The target is a WXG100 family type VII secretion target from Aneurinibacillus migulanus.

Target sequence: MGQMRILAELASQVASELQGIGEEYEASGSRAATVMTNVQQGWQTTAKDKVNALYQEAEMSYKFARQYIDETCTMLRQLAIYAEQLAMQEEQKNK

Starting antibody Fv, with its heavy chain (HC) and light chain (LC) each numbered sequentially: VH: QVQLVQSGAEVKKPGASVKVSCKASGYNFRLIILHWVRQAPGQGLEWMGNIIVLFDIINYAEKFKNRVTMTRDTSISTAYMELSRLRSDDTAVYYCARNRASETLAYWGQGTLVTVSS VL: DIVMTQSPLSLPVTPGEPASISCRSSQNVVHKYIGTTLEWYLQKPGQSPQLLIYKVSNRASGVPDRFSGSGSGTDFTLKISRVEAEDVGVYYCFQGLPLSFTFGQGTKVEIK

Folding the sequences together gives this model.
Amino acid sequence: MGQMRILAELASQVASELQGIGEEYEASGSRAATVMTNVQQGWQTTAKDKVNALYQEAEMSYKFARQYIDETCTMLRQLAIYAEQLAMQEEQKNK
Amino acid sequence: QVQLVQSGAEVKKPGASVKVSCKASGYNFRLIILHWVRQAPGQGLEWMGNIIVLFDIINYAEKFKNRVTMTRDTSISTAYMELSRLRSDDTAVYYCARNRASETLAYWGQGTLVTVSS
Amino acid sequence: DIVMTQSPLSLPVTPGEPASISCRSSQNVVHKYIGTTLEWYLQKPGQSPQLLIYKVSNRASGVPDRFSGSGSGTDFTLKISRVEAEDVGVYYCFQGLPLSFTFGQGTKVEIK
Repeated sequence: MGQMRILAELASQVASELQGIGEEYEASGSRAATVMTNVQQGWQTTAKDKVNALYQEAEMSYKFARQYIDETCTMLRQLAIYAEQLAMQEEQKNK
Repeated sequence: QVQLVQSGAEVKKPGASVKVSCKASGYNFRLIILHWVRQAPGQGLEWMGNIIVLFDIINYAEKFKNRVTMTRDTSISTAYMELSRLRSDDTAVYYCARNRASETLAYWGQGTLVTVSS
Repeated sequence: DIVMTQSPLSLPVTPGEPASISCRSSQNVVHKYIGTTLEWYLQKPGQSPQLLIYKVSNRASGVPDRFSGSGSGTDFTLKISRVEAEDVGVYYCFQGLPLSFTFGQGTKVEIK
């Protein structure tokens, strides 16, 4: 019956690690945006427009993935809360 | 674009039941936590319960536990709240609301007025 | 259930001046898996409520920086640095601990 407490702690730990991955992903996206701005300042041709369009598509995909990471963290934390409640109910029955 | 659209206003007699729907769009419905909140005329907000859609885990406020049923239909991205054995003090606007990550009630429906009168 | 107590319940304000609303919980609103779940909502006249602040001090998207939240333990505060006419409505604190989601009574903010 300690399995539900182990599940709760594991789900919470995975959520925390995934949140950290999401934060690194956001930081990497911000660095990429800065690099793109600097590159664009150096270009005075239509190649600049094509590169910007490609970056905009990548940015949309990256922001969508970040949202899924955040919502997955929320669901894992809800699973952890639920598992802990089940463990408490089990302990109450056995005292 | 996230949107929550609720069913229309209802007039009910005491003792009847009402079922309010909330259709969610603009995000993966399975990955949300959907809450129901009501507000009697001139009164504050009152949390009724929620559903964690992916797991079909439902939590009811103790006050409503014996009279409320919350369900969802993932094929049409719709959640339902049914309140039975209606009384006149159940007259209220009923809202659905959903989370956005750790923001608990980030998006709200337009509200559904339920009037319970003899 | 966790009781959330707001003060004041009615707050007449003059535009351009600061305003402050207190919220006290009957117990700590900290959960080891989700942290402090204290939030603030505004319901403008005739509208659905809207989220202003989550996790004590984080502004929701689109919320002006004149709104700030603070507090810890059982005592929390929402501040408006310079009240504007559009800020009128009823403000609610809210706690989101599992199985115990509760609102405060509301604080009606209106222009003097």

Nothing here is measured in the laboratory; all structures and effects on binding are a model's predictions.

Trial 1 pairs HC I33T in CDR-H1 with HC I52V in CDR-H2. Both isoleucines pack against target Met75 and Gln78. The pair is predicted to be harmful, and the starting sequence remains the working design. The variant cannot be placed reliably on the target. Shrinking both side chains may leave Met75 poorly covered, though their effects cannot be separated here.

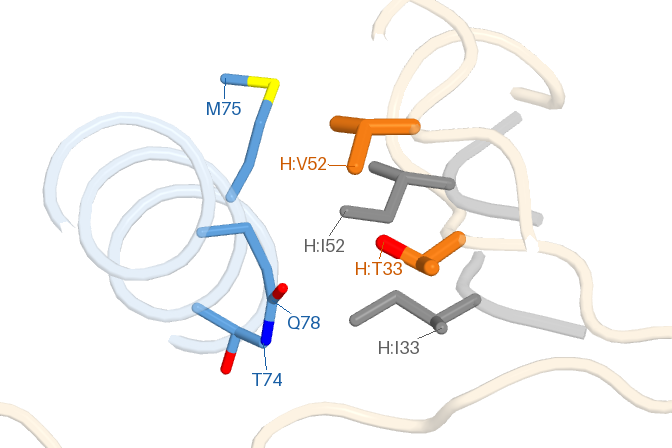
HC I33T and I52V near target Thr74, Met75 and Gln78, with old side chains gray, new ones orange and target residues blue. Only one of the repeated predictions is pictured each time, with dashes for its possible hydrogen bonds; a bond that most other predictions lack is treated as absent in the text.

Trial 2 makes HC Y27S in CDR-H1, where the tyrosine rests on target Gln67 and Glu71. The mutation is predicted to be harmless but is not kept. Serine makes no lasting contact, and LC Tyr33 loses a backbone hydrogen bond to target Arg77. Neither interaction seems essential.

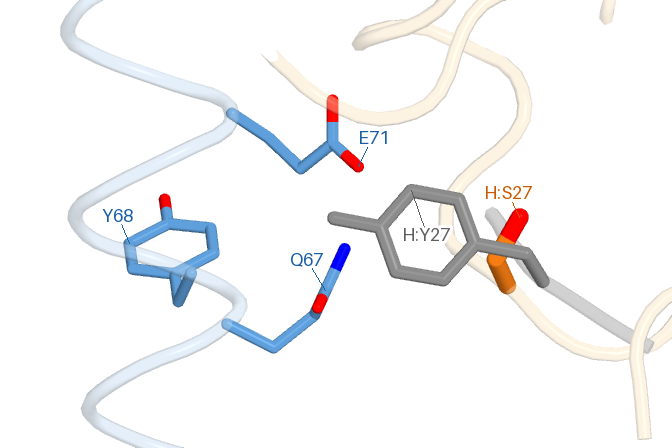
HC Y27S with target Gln67, Tyr68 and Glu71.

Trial 3, HC I32S, replaces a CDR-H1 residue that only grazes target Met75. The result is a predicted gain, and serine enters the working design. It too just brushes Met75, but neighboring HC Leu31 now packs on target Glu71. A smaller side chain may let the loop settle against the helix.

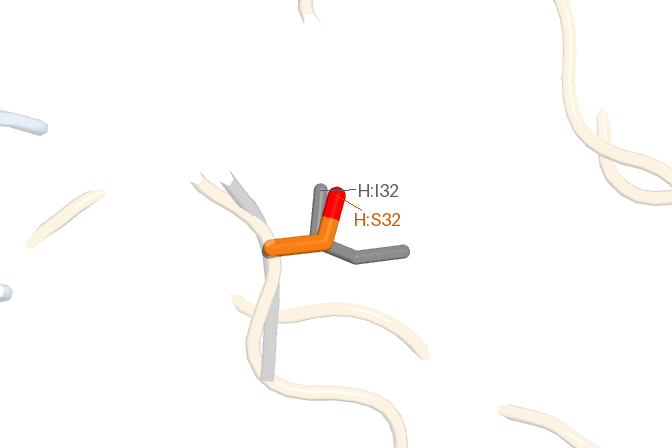
HC I32S, with no target residue near enough to draw.

Trial 4 is LC I34P in CDR-L1, where isoleucine lies against target Arg77 and Ile81. This is a predicted loss and is dropped. Proline scarcely reaches Ile81, and LC Tyr33 loses its contacts with target Arg77, Ala80 and Glu84, although HC Asn99 gains a hydrogen bond to target Glu71. Proline's constrained backbone probably reshapes the loop.

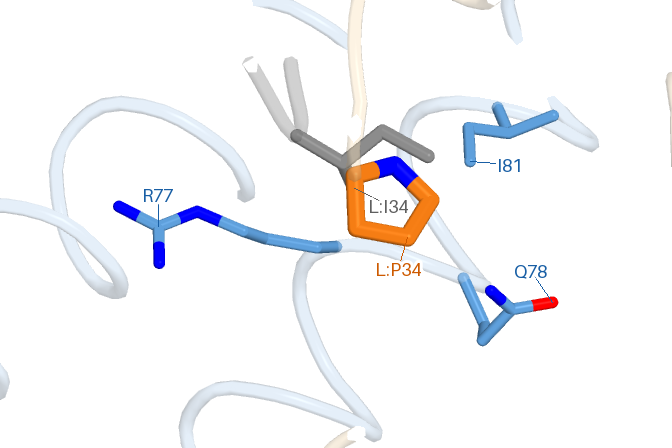
LC I34P with target Arg77, Gln78 and Ile81.

Trial 5 makes HC I33T alone, changing an isoleucine that packs on target Met75 and Gln78. It is predicted to be very harmful and is discarded. No dependable binding arrangement emerges. Threonine is branched like isoleucine but smaller and polar, so this site probably needs the nonpolar bulk. This mutation could also account for trial 1.

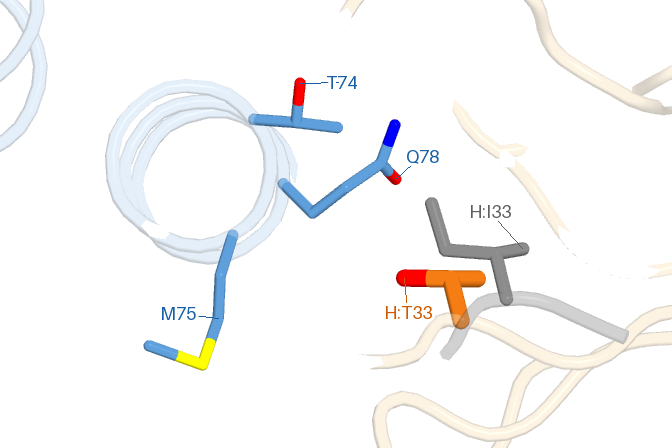
HC I33T with target Thr74, Met75 and Gln78.

Trial 6 combines HC N28R and HC L31D in CDR-H1. The asparagine skims target Tyr68, while the leucine packs on Tyr68 and Glu71. A large predicted loss rules the pair out. The antibody's position becomes uncertain. Aspartate would remove nonpolar packing and put a negative charge beside Glu71, a plausible cause, but the arginine may contribute.

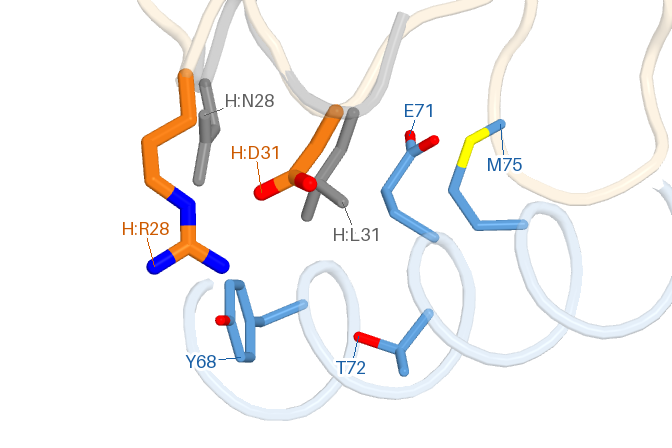
HC L31D and N28R, overlaid on the earlier design's pose, with target Tyr68, Glu71, Thr72 and Met75.

Trial 7, HC I52W, changes the other isoleucine against target Met75 and Gln78. It is predicted to be very harmful, so isoleucine stays. The model finds no convincing fit, perhaps because tryptophan's rigid double ring is too large for the space.

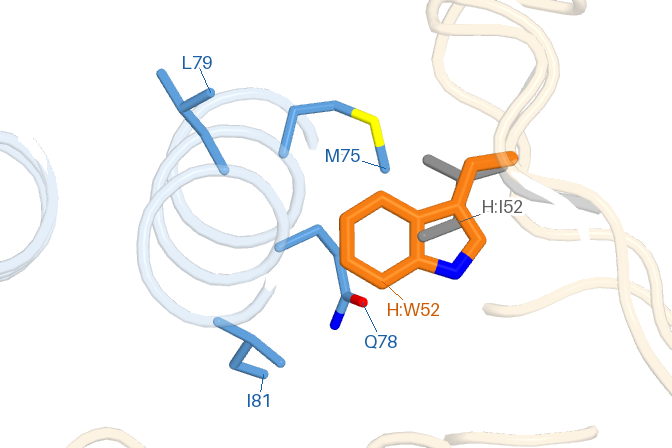
HC I52W, overlaid on the earlier design's pose, with target Met75, Gln78, Leu79 and Ile81.

Trial 8 joins HC S102E in CDR-H3 with LC P98G in CDR-L3. The serine lightly touches target Thr74, and the proline packs on target Ile81. Together they are predicted to be helpful, and both join the working design. The new residues make only glancing contacts, glutamate with target Thr74 and Arg77, glycine with target Gln78 and Ile81. However, LC Leu99 adds packing on target Ile81 and Tyr82, and HC Phe55 on target Met75. Glycine may free its loop, and glutamate may suit the nearby positive charge, but neither can be credited alone.

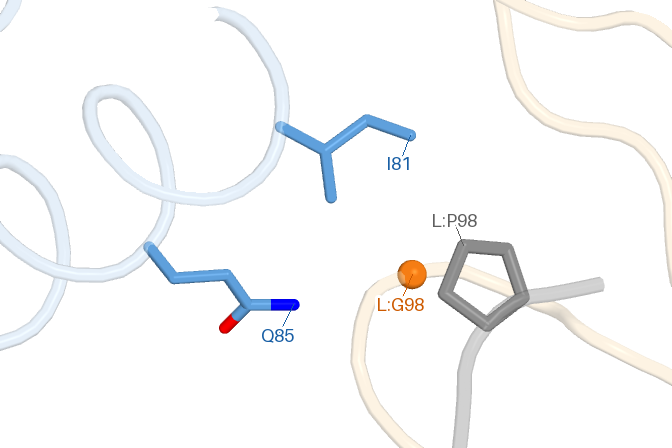
LC P98G with target Ile81 and Gln85.

Trial 9 makes HC E102Y, replacing the glutamate at the fringe of target Thr74 and Arg77. The outcome is a predicted loss, and glutamate is retained. Tyrosine packs on target Asp70, so a new contact need not bring a benefit. Losing the negative charge near Arg77 may matter, or the ring may fit awkwardly.

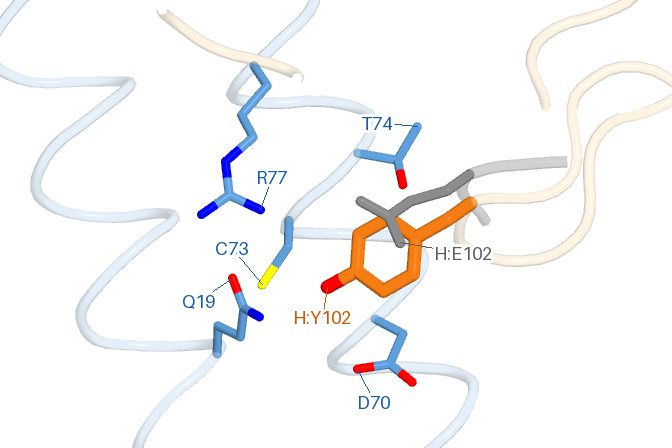
HC E102Y with target Gln19, Asp70, Cys73, Thr74 and Arg77.

Trial 10 couples LC Y33D with LC G98R. The CDR-L1 tyrosine spreads over target Ala8, Ser12, Ala80, Ile81 and Glu84, whereas the glycine hardly meets target Gln78 and Ile81. The pair is predicted to be harmless and is not adopted. Aspartate hydrogen-bonds to Ser12, arginine brushes Ile81 and Gln85, and HC Leu31 gains packing on target Met75. Several interactions disappear, including the salt bridge from LC Lys32 to target Glu84. The contacts do not explain why so much loss is tolerated.

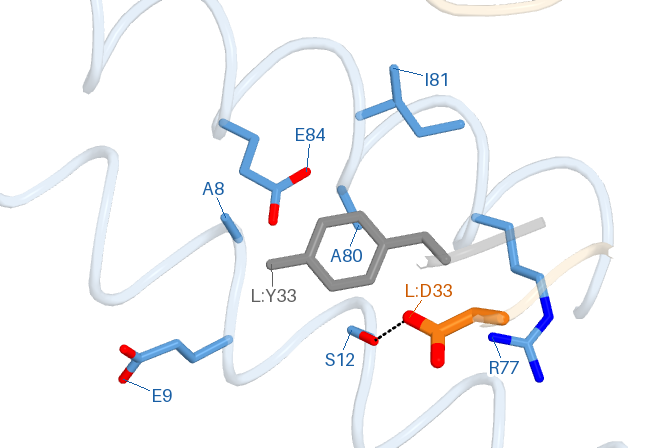
LC Y33D with target Ala8, Glu9, Ser12, Arg77, Ala80, Ile81 and Glu84.

Trial 11 makes HC R100S and LC Y33F. The CDR-H3 arginine has only slight contact with target Glu71, while the tyrosine covers the patch around target Ala80. This gives a large predicted loss, and neither is kept. Phenylalanine preserves the tyrosine's packing, serine grazes target Glu71 and Thr74, and LC His31 gains a hydrogen bond to target Glu84. These contacts offer little explanation. The arginine might support its loop or attract the acidic surface from a distance.

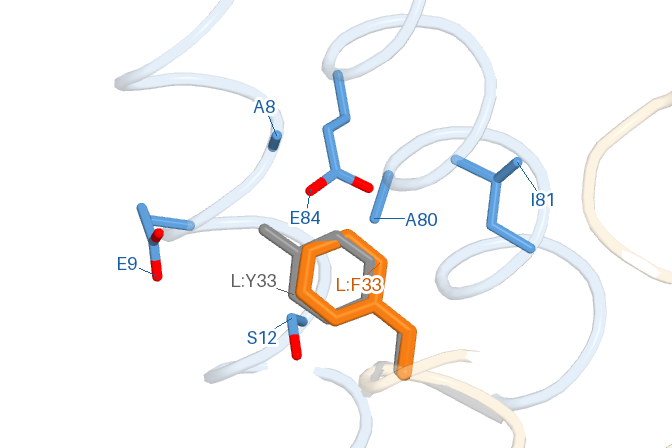
LC Y33F with target Ala8, Glu9, Ser12, Ala80, Ile81 and Glu84.

Trial 12 combines HC S32F, at the serine skimming target Met75, with LC Y33N, at the tyrosine covering the Ala80 patch. The combination is predicted to be very harmful and is set aside. No reliable complex emerges. Since trial 10 tolerates a small polar residue at LC 33, crowding by the phenylalanine is a reasonable but unproven suspect.

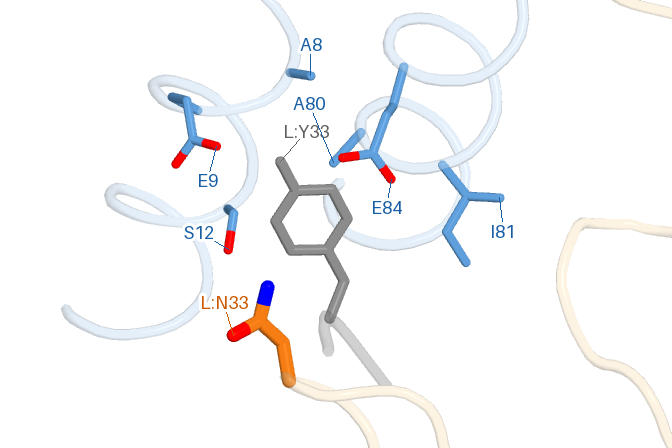
LC Y33N, overlaid on the earlier design's pose, with target Ala8, Glu9, Ser12, Ala80, Ile81 and Glu84.

Trial 13 is HC I52L, again at the isoleucine packed on target Met75 and Gln78. It is predicted to be helpful, and the working design takes the leucine. The contact partners are unchanged. Leucine has the same size but branches farther from the backbone, which may give a more comfortable fit.

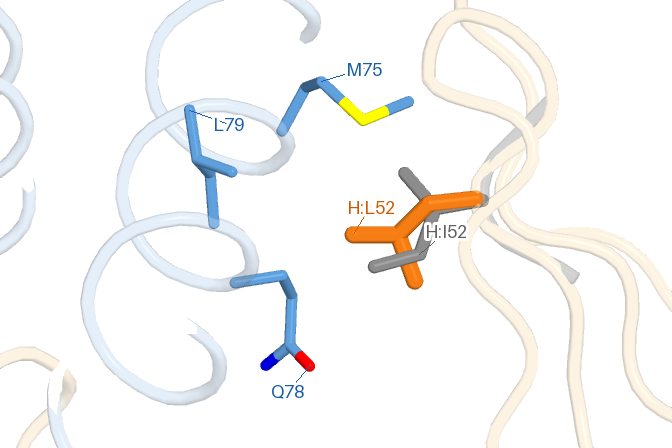
HC I52L with target Met75, Gln78 and Leu79.

Trial 14 pairs HC L52F with LC K32R. The leucine sits on target Met75 and Gln78, and the CDR-L1 lysine forms a salt bridge with target Glu84. The result is a predicted loss, so both are dropped. Yet phenylalanine adds target Leu79 to its contacts, arginine bridges to target Glu9 as well as Glu84, and LC His31 hydrogen-bonds to Glu84. Strain from the ring would agree with the tryptophan result, but either mutation could be responsible.

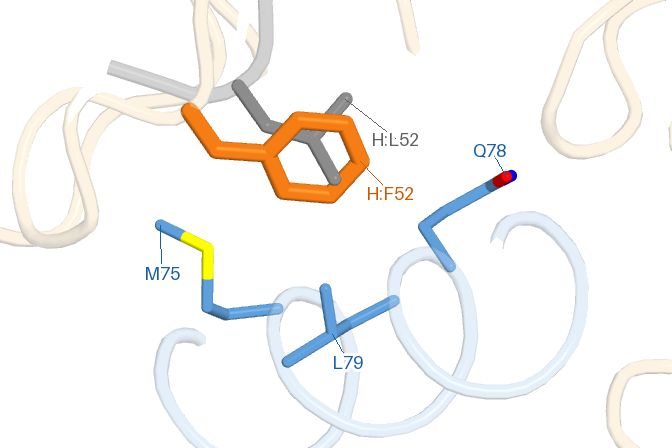
HC L52F with target Met75, Gln78 and Leu79.

Trial 15 makes LC G98H, at the glycine just touching target Gln78 and Ile81. It is predicted to be harmless, and glycine stays. Histidine packs on and hydrogen-bonds to target Gln85, and LC His31 bonds to target Glu84, but LC Leu99 loses its own Gln85 contact. The trade appears roughly even.

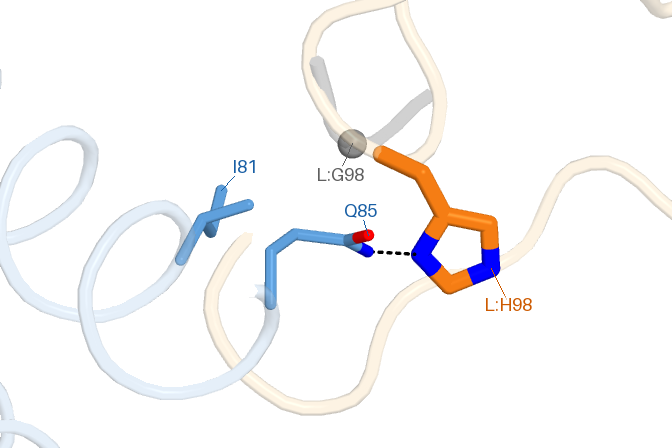
LC G98H with target Ile81 and Gln85.

Trial 16, HC L52Q, changes the leucine lying on target Met75 and Gln78. This is predicted to be harmful and is not carried forward. Glutamine keeps Gln78 but loses Met75, while HC Tyr27 gains a hydrogen bond to target Gln67. A polar amide is probably a poor partner for methionine.

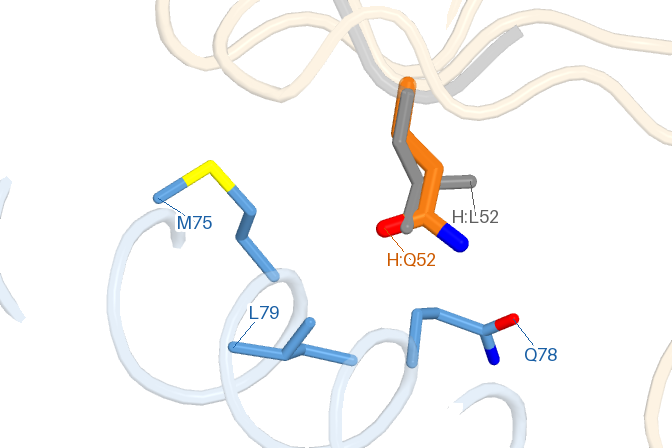
HC L52Q with target Met75, Gln78 and Leu79.

Trial 17 makes LC Y33F alone. The tyrosine covers the target's Ala80 patch and has a backbone hydrogen bond to target Arg77. The mutation is predicted to be harmless, and tyrosine remains. Phenylalanine loses that bond and the Ala8 contact but keeps the other packing. The hydroxyl seems dispensable, which points to HC R100S in trial 11, although the working design has since changed.

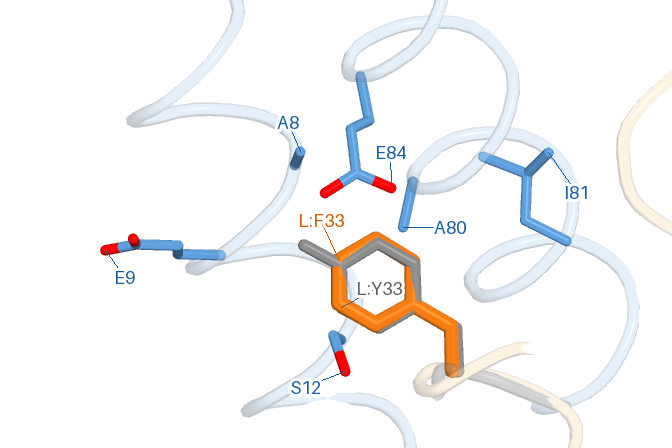
LC Y33F with target Ala8, Glu9, Ser12, Ala80, Ile81 and Glu84.

Trial 18 is HC S32V, at the serine grazing target Met75. It too is predicted to be harmless and is not adopted. Valine also just brushes Met75, and HC Asn99 gains a hydrogen bond to target Glu71. With serine and valine comparable and isoleucine less favored, size seems to matter more here than polarity.

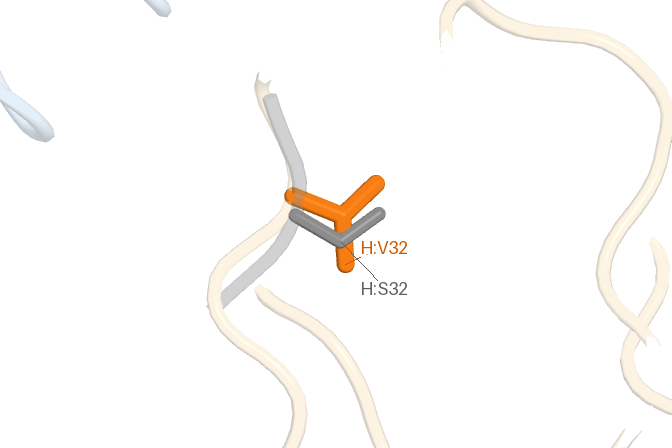
HC S32V, with no target residue near enough to draw.

The best design overall comes from trial 13 and carries HC I32S, HC I52L, HC S102E and LC P98G. It represents a large predicted gain over the start, with moderate confidence in the modelled interface.

Final sequence: VH: QVQLVQSGAEVKKPGASVKVSCKASGYNFRLSILHWVRQAPGQGLEWMGNILVLFDIINYAEKFKNRVTMTRDTSISTAYMELSRLRSDDTAVYYCARNRAEETLAYWGQGTLVTVSS VL: DIVMTQSPLSLPVTPGEPASISCRSSQNVVHKYIGTTLEWYLQKPGQSPQLLIYKVSNRASGVPDRFSGSGSGTDFTLKISRVEAEDVGVYYCFQGLGLSFTFGQGTKVEIK

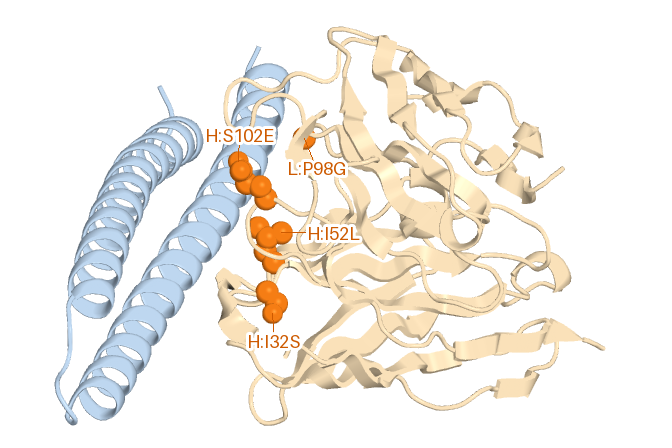
The final complex, with the target pale blue, the antibody pale orange and the mutated side chains as orange spheres.

The predictions favor nonpolar cover along the target's helix, especially at Met75 and Gln78. There they prefer isoleucine over threonine at HC 33 and leucine at HC 52, where polar or bulky replacements are best avoided. HC Leu31, Phe55 and Ile57 extend this cover from target Tyr68 to Tyr82, while LC Ile34 and Leu99 pack around target Ile81. Of these five, only LC 34 is changed alone, and it disfavors proline.

The favored design also meets the target's acidic residues with positive charges: HC Arg98 pairs with target Glu71, and LC Lys32 with target Glu84. HC Arg100 seems worth keeping, and aspartate at HC 31 is suspect. HC Ala101 and Glu102 make backbone hydrogen bonds to target Thr74, with glutamate preferred over tyrosine at HC 102. The predictions favor a small residue at HC 32 and allow more freedom at HC 27, LC 33 and LC 98. Above all, they favor a good fit around target Met75 over simply adding contacts.